# Mutating an antibody Fv against a Myroides adenylyltransferase

The starting design was an antibody Fv of 229 residues, modelled against an adenylyltransferase/cytidyltransferase family protein from Myroides, whose sequence here may be a single domain. All structures and effects on binding were computed, not measured, and may be mistaken. Residues are numbered sequentially along each chain.

Target: MKTGITFIAFDHLHAGYISMLEEAKSQCDYLIVGLQTNPNNKKDYKVLTPKSLVERYIQLNACKYVDEIVPYITDQDLEDIMCSFNIDVRIIGEEYKGKNFTAKSYCLKKGIEIYYNKR

Starting design: VH: EVQLQESGPSLVKPSQTLSLTCSVTGDSIDEVYRNWIRKFPGNKLEYMGYIFAFDYTRYNPSLKSRISITRDTSKNQYYLQLNSVTTEDTATYYCARSLSHGKFDYWGQGTTLTVSS VL: DVLMTQTPLSLPVSLGDQASISCRSSQSLVNSNGDNLLEWYLQKPGQSPKLLIYKASNRFSGVPDRFSGSGSGTDFTLKISRVEAEDLGVYYCFQGRHRPVTFGAGTKLELK

The predicted pose of the binder on its target:
Amino acid sequence: MKTGITFIAFDHLHAGYISMLEEAKSQCDYLIVGLQTNPNNKKDYKVLTPKSLVERYIQLNACKYVDEIVPYITDQDLEDIMCSFNIDVRIIGEEYKGKNFTAKSYCLKKGIEIYYNKR
Amino acid sequence: EVQLQESGPSLVKPSQTLSLTCSVTGDSIDEVYRNWIRKFPGNKLEYMGYIFAFDYTRYNPSLKSRISITRDTSKNQYYLQLNSVTTEDTATYYCARSLSHGKFDYWGQGTTLTVSS
Amino acid sequence: DVLMTQTPLSLPVSLGDQASISCRSSQSLVNSNGDNLLEWYLQKPGQSPKLLIYKASNRFSGVPDRFSGSGSGTDFTLKISRVEAEDLGVYYCFQGRHRPVTFGAGTKLELK
Repeated sequence: MKTGITFIAFDHLHAGYISMLEEAKSQCDYLIVGLQTNPNNKKDYKVLTPKSLVERYIQLNACKYVDEIVPYITDQDLEDIMCSFNIDVRIIGEEYKGKNFTAKSYCLKKGIEIYYNKR
Repeated sequence: EVQLQESGPSLVKPSQTLSLTCSVTGDSIDEVYRNWIRKFPGNKLEYMGYIFAFDYTRYNPSLKSRISITRDTSKNQYYLQLNSVTTEDTATYYCARSLSHGKFDYWGQGTTLTVSS
Repeated sequence: DVLMTQTPLSLPVSLGDQASISCRSSQSLVNSNGDNLLEWYLQKPGQSPKLLIYKASNRFSGVPDRFSGSGSGTDFTLKISRVEAEDLGVYYCFQGRHRPVTFGAGTKLELK
């Protein structure tokens, strides 16, 4: 079983995000999605007008491409999630190609495939 | 001010189920990690597990078949259940808050539970 | 599981002494950001543990500056520059890098 993971922050699950999740699912048999909660530290929060965590979870859980949702707060938690599962492919937006991102060095060290998701 | 308080029985018989409550005031139990940690006689600390948003739980593998952590956000409480206890489960049990896999910034006072054979 | 080895297990001191406690982990505690996920806790008699140091060297809010943490990778040290009576108790190191997260066996800081 090929396990993929992607990390997202959103305020509503529009068709663009659903397309991204479809592409992510096409790269694996089991797709884990890390859902950033509303952390106490605003610097880690990417969405300026966030919906409640419950609303975002319900939207994401209804998506047929998502097999498991793992909530997290910080970039350190993202690192810990990467270490806690047997991950075969990390899916991240193509805007990060040639750039650094959280846990990139871990993926390279462990031989985890990095797949750059199109937009 | 944030306060955590453990409660439950002080004595449980072997093979029974240990059940403890952590009551939290001054802080919502949602969207942070809610942990259980125990201290054995002899001062050894053991991390037991946490509950987080959407009742997502992670447990120490040494306890996985016996442990259950649950919560009730409307009461601002979370709970520890440990099945099939033995005298080796005699310990002081702490609830603790964290924002990650560590940095336990608030602890309850602890409650001592004895498993008598 | 990552083994956390503390030395010494007991540290007799006089008030005003400098104290030094060592913690060694069986695996590196460095994450991909370069942070060392090593923490120090103090449990005073009759109290619950309290966080002193996180990420190896950062003092938690309200912790006196006589406490300092250092080290990286697998070797870490907690220093108390001038021991006061309120510093007596059991010191634990803790690693948050690898699951399950684990504590050291403790170092009892006590008067001679």

Heavy-chain CDR-H2 lay across a largely nonpolar patch around target P71, which sits in a strand. Nearby, heavy-chain Y33 packed against target I73 and hydrogen-bonded to target D77. CDR-H3 and the light chain faced an acidic helical stretch bearing target Q76, D77, E79, D80 and S84. Each round was made from, and compared with, the best design so far, called the parent.

## Round 1

Heavy-chain F52W enlarged a CDR-H2 ring that had rested against target T37, P71, Y72 and I73. The mutation was predicted to be deleterious and was dropped. The variant could not be placed reliably, perhaps because the indole was too large for the space phenylalanine filled.

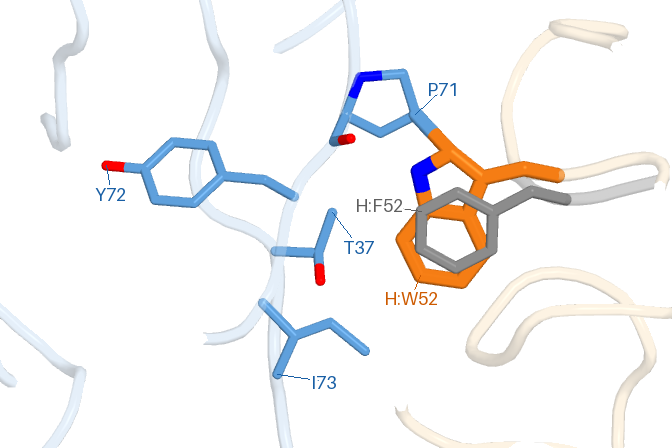
Heavy-chain F52W beside target T37, P71, Y72 and I73, with the old side chain gray, the new one orange and target residues blue. These views use one predicted model apiece and draw its polar contacts as dashes; the discussion ignores those that don't recur across predictions.

## Round 2

Heavy-chain A53L and Y56I both altered CDR-H2, where the alanine had touched target P71 and the tyrosine had covered target V70 and P71. The pair was predicted to bind worse and was discarded. No dependable pose emerged. Aromatic rings stack well on proline, so losing the tyrosine may have mattered, although the leucine could also have been responsible.

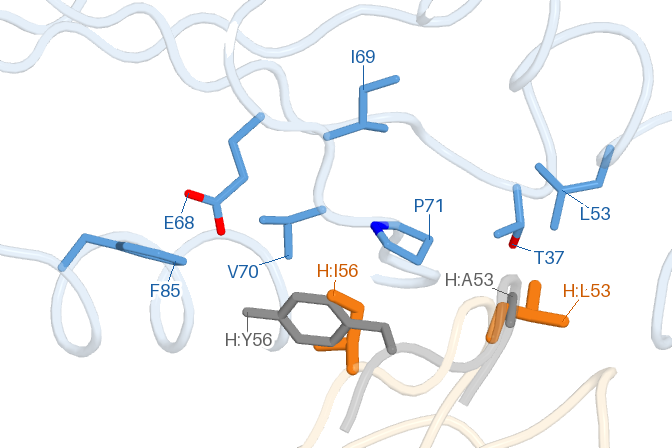
Heavy-chain A53L and Y56I near target T37, L53, V70 and P71.

## Round 3

In CDR-H3, heavy-chain H101R replaced a histidine that lay against target D80 and hydrogen-bonded to it. This was expected to hurt, so the parent stood. Arginine can pair with aspartate, yet the variant's position was uncertain. Its long, charged side chain may have fitted poorly against the helix.

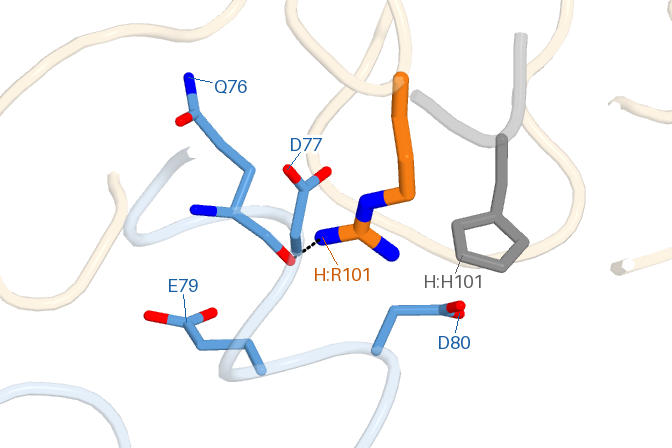
Heavy-chain H101R with target Q76, D77, E79 and D80.

## Round 4

Heavy-chain Y56W was combined with light-chain R99Y in CDR-L3. The tyrosine had packed against target V70 and P71, and the arginine had hydrogen-bonded to target S84. Predicted binding was worse, and neither mutation was kept. The model left the interface unresolved, so added bulk in CDR-H2 and lost positive charge near the acidic helix both remained possible causes.

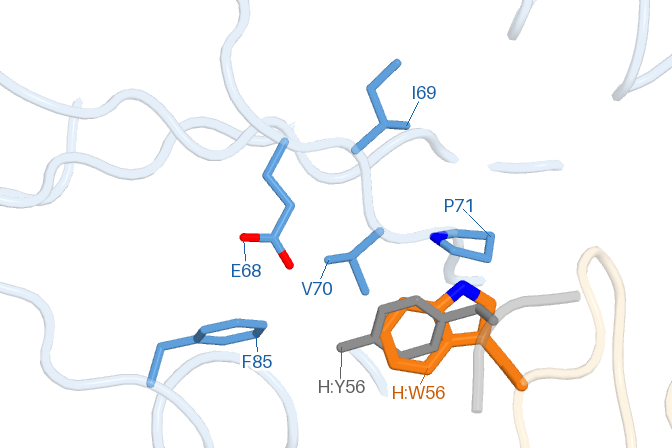
Heavy-chain Y56W near target E68, V70, P71 and F85.

## Round 5

Heavy-chain Y56D exchanged the ring over target V70 and P71 for a carboxylate, while heavy-chain S100W enlarged a CDR-H3 serine that only grazed target D77. Together they were predicted to be deleterious and were set aside. No convincing arrangement was found. Aspartate is a poor cover for nonpolar surface, and tryptophan may have crowded the loop.

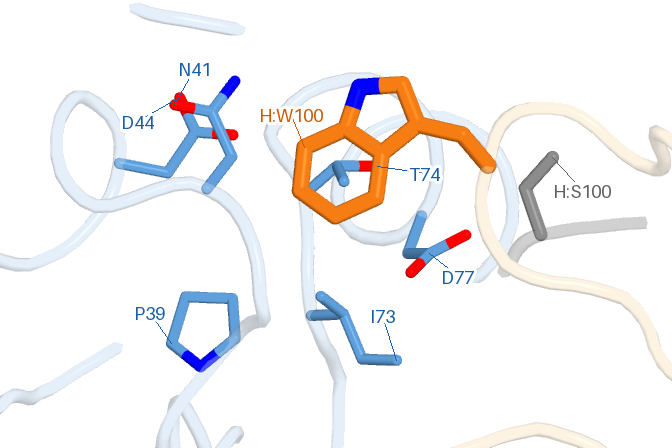
Heavy-chain S100W, with the variant laid onto the parent's pose, near target I73, T74 and D77.

## Round 6

Light-chain N33S shortened a CDR-L1 residue in marginal contact with target E79. It was predicted to be neutral and was not adopted. Serine made the same faint contact, and elsewhere heavy-chain F54 gained packing against target L35. The asparagine side chain probably contributed little.

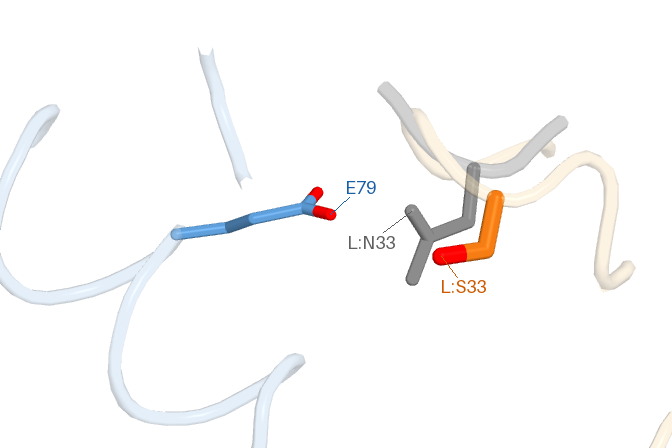
Light-chain N33S next to target E79.

## Round 7

Light-chain S32K and R99L replaced residues hydrogen-bonded to target E79 and S84, respectively. The combination was expected to hurt and went no further. Its binding mode was poorly defined. Leucine cannot make a side-chain hydrogen bond, and lysine, despite its complementary charge, may have been too long to substitute for the CDR-L1 serine.

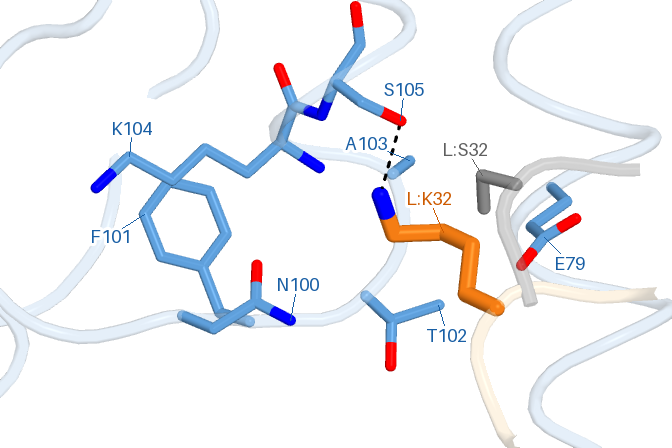
Light-chain S32K near target E79, A103 and S105.

## Round 8

Heavy-chain F54W enlarged the CDR-H2 ring that sat against target L53, Y57 and P71. Binding was predicted to be about the same, and the parent was retained. Tryptophan preserved those contacts, reached target L35, I69 and V70, and hydrogen-bonded to the backbone of target I69. The site evidently had room, but the contacts did not explain why no benefit followed.

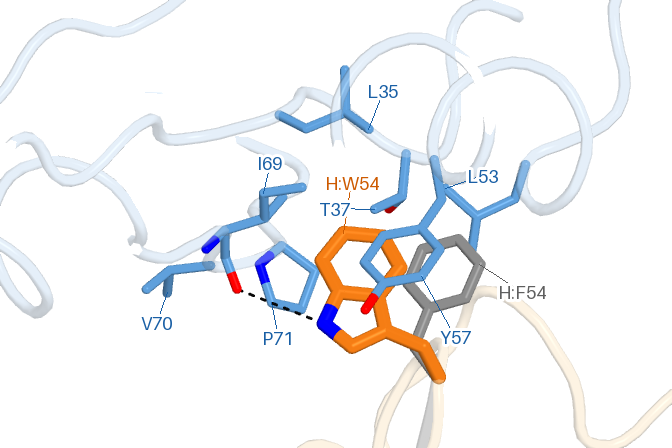
Heavy-chain F54W among target L35, L53, Y57, I69, V70 and P71.

## Round 9

Heavy-chain R58K altered a CDR-H2 arginine that brushed target S84 and F85, and light-chain N33P altered the asparagine at the edge of target E79. This variant was predicted to bind worse and was rejected. It had no trustworthy pose. Since serine had been tolerated at light-chain position 33, any harm there might have come from proline's backbone constraint. Lysine also lacks some of arginine's reach.

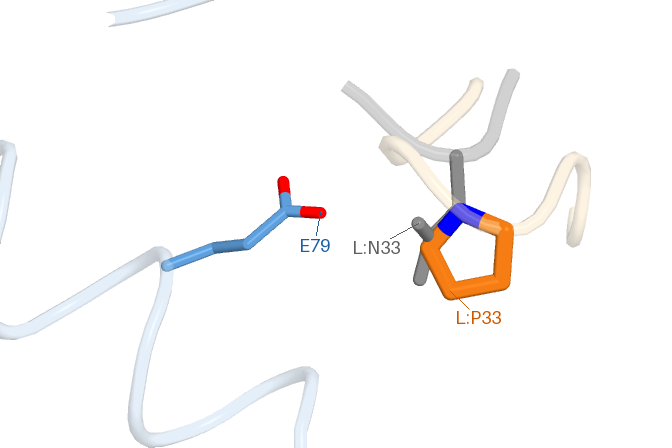
Light-chain N33P beside target E79.

## Round 10

Heavy-chain R58P and light-chain R97Q removed arginines that lightly touched the target, the former at S84 and F85 and the latter, from CDR-L3, at D80 and C83. The predicted effect was deleterious, leaving the parent unchanged. The complex could not be modelled with confidence. Reduced attraction to the acidic helix or backbone distortion by proline could have accounted for this.

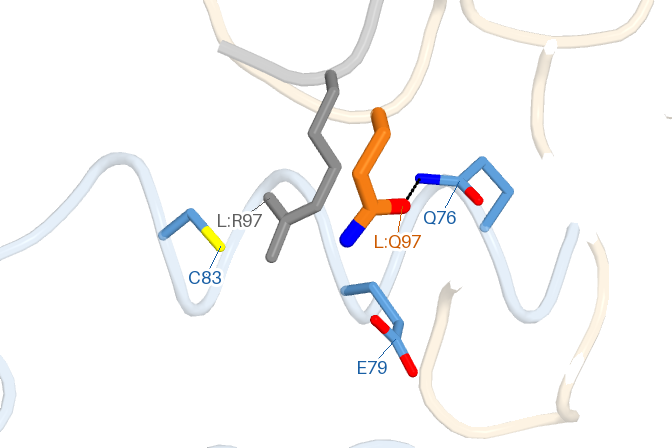
Light-chain R97Q near target Q76, E79 and C83.

## Round 11

Heavy-chain G102S added a side chain to a CDR-H3 position with no consistent target contact. The variant was predicted to bind far better and became the parent.

The serine hydrogen-bonded to target Q76. Heavy-chain H101 now packed against target D77 and bonded to it through its backbone, while heavy-chain Y33 gained a hydrogen bond to the backbone of target I73. Light-chain R99 lost its bond to target S84. Because serine is less flexible than glycine, it may have steadied the loop as well as supplying a partner for the glutamine.

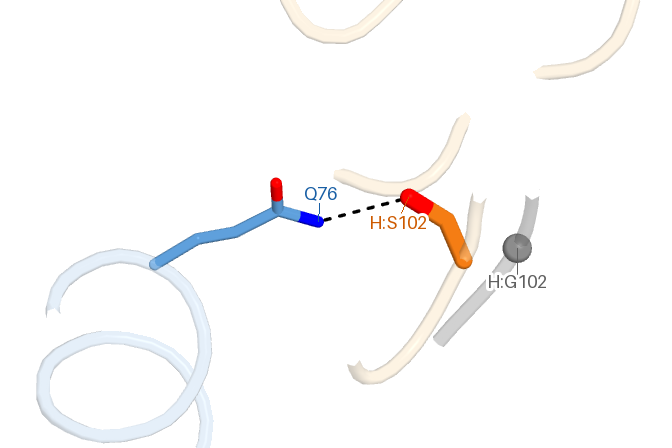
Heavy-chain G102S with target Q76.

## Round 12

Light-chain R99H replaced an arginine that, in the new parent, lay against target D80 and formed a salt bridge with it. The mutation was expected to hurt and was not kept. Histidine scarcely reached that aspartate, although light-chain S32 gained packing against target A103. Being shorter and mostly uncharged, histidine probably could not replace the ion pair.

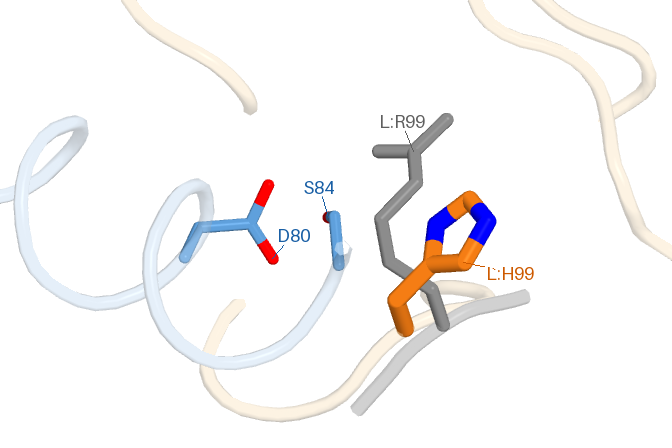
Light-chain R99H near target D80 and S84.

## Round 13

Heavy-chain R58P was paired with heavy-chain S100D. The arginine now hydrogen-bonded to target S84, and the serine skimmed target T74, Q76 and D77. Predicted binding was far worse, so the parent remained. No reliable structure of the complex resulted. Proline could not supply the arginine's bond, and aspartate may have been repelled by target D77, but their effects were not separated.

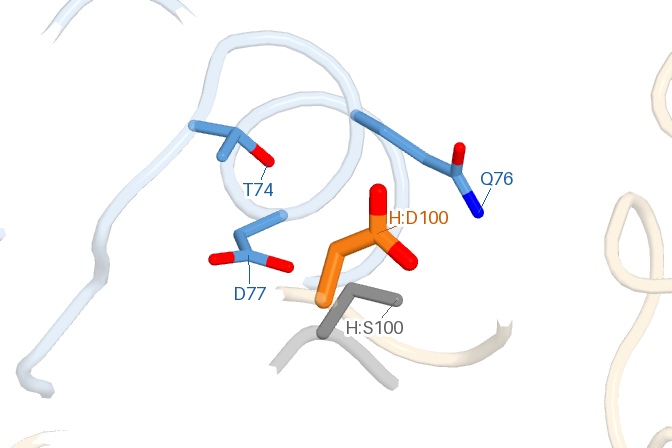
Heavy-chain S100D near target T74, Q76 and D77.

## Round 14

Heavy-chain F52K replaced the ring against target T37, P71, Y72 and I73. Light-chain S32T added a methyl group to a serine that hydrogen-bonded to target E79, through both side chain and backbone, and to the backbone of target A103. The pair was predicted to be strongly deleterious and was discarded. Its placement was uncertain. A charge in the nonpolar patch was a plausible cause, though threonine may also have disturbed a close-fitting polar site.

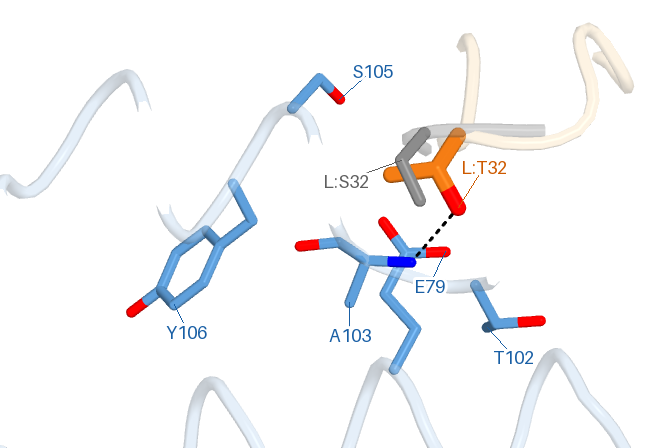
Light-chain S32T among target E79, T102, A103, S105 and Y106.

## Round 15

Heavy-chain A53K lengthened the alanine touching target P71. Heavy-chain H101M replaced the histidine that packed against target D77 and D80, bonding to the first through its backbone and the second through its side chain. The pair was expected to help, and both mutations were carried forward.

Lysine lay against target T37 and L53. Methionine gave up the bond to target D80 but kept the other contacts and reached target I81. Heavy-chain Y56 gained a hydrogen bond to target E68, while heavy-chain E31 left target L53 and light-chain S32 lost its bond to target A103. Flexible, unbranched side chains may have improved the packing, but neither mutation could be credited alone.

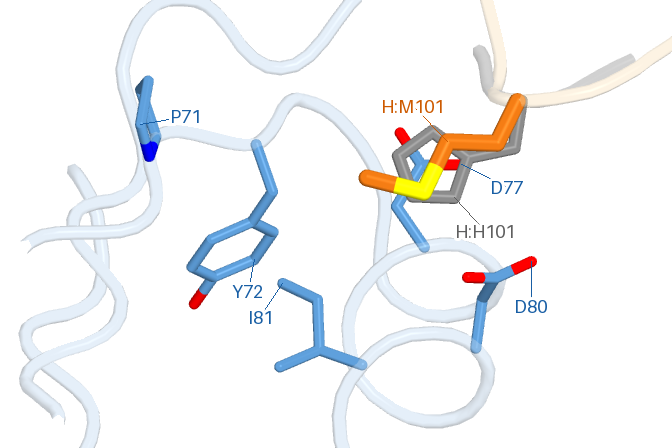
Heavy-chain H101M with target D77, D80 and I81.

## Round 16

Heavy-chain V32L changed a CDR-H1 residue in slight contact with target I73. Heavy-chain Y56F removed the hydroxyl that bonded to target E68 from the ring covering target V70 and P71. The combination was predicted to be beneficial and became the parent.

Phenylalanine kept the ring's packing, leucine still only grazed target I73, and heavy-chain S100 gained packing against target T74. The hydroxyl thus appeared dispensable, but these contacts did not clearly explain the gain or assign it to either mutation.

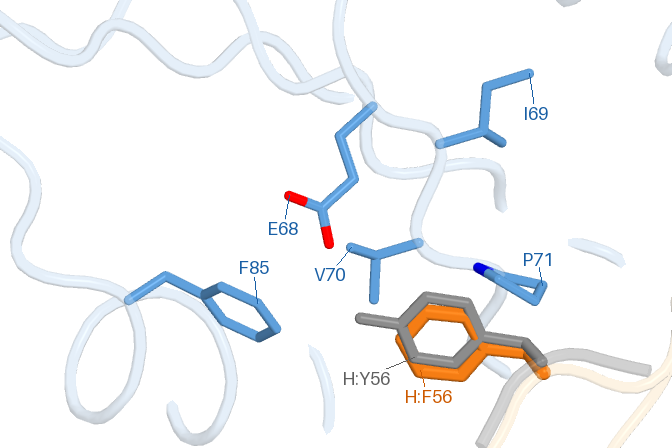
Heavy-chain Y56F near target E68, V70 and P71.

## What the predictions favor

The best design carried heavy-chain V32L, A53K, Y56F, H101M and G102S, with the light chain unchanged. It had a confidently modelled interface and was predicted to bind far better than the start.

Final design: VH: EVQLQESGPSLVKPSQTLSLTCSVTGDSIDELYRNWIRKFPGNKLEYMGYIFKFDFTRYNPSLKSRISITRDTSKNQYYLQLNSVTTEDTATYYCARSLSMSKFDYWGQGTTLTVSS VL: DVLMTQTPLSLPVSLGDQASISCRSSQSLVNSNGDNLLEWYLQKPGQSPKLLIYKASNRFSGVPDRFSGSGSGTDFTLKISRVEAEDLGVYYCFQGRHRPVTFGAGTKLELK

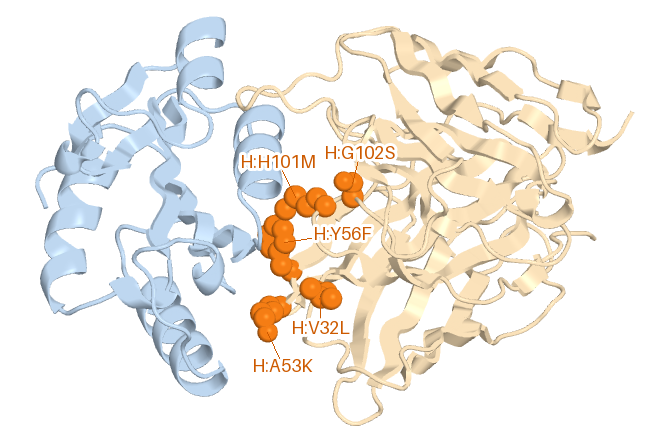
The final complex, with the target pale blue, the binder pale orange and side chains that differ from the start as orange spheres.

On the nonpolar patch around target P71, the predictions favored aromatic rings: phenylalanine at heavy-chain positions 52 and 56, and phenylalanine or tryptophan at heavy-chain 54. Heavy-chain Y33 linked this patch to target D77. Lysine at heavy-chain 53 and methionine at heavy-chain 101 were favored as a pair, packing against target L53 and I81, respectively.

Along the acidic helix, the predictions favored small hydrogen-bonding residues and well-placed arginines. The clearest single gain came from serine at heavy-chain 102, facing target Q76. Light-chain S32 bonded to target E79. In the final model, heavy-chain R58 and light-chain R99 formed salt bridges with target D80, and light-chain R97 formed one with target E79.

Tryptophan at heavy-chain 52, arginine at heavy-chain 101 and histidine at light-chain 99 were each predicted to hurt on their own. Prolines, added aspartates, non-aromatic residues at heavy-chain 52 or 56, and replacements of light-chain S32 appeared only in disfavored pairs, so the case for avoiding them was less direct.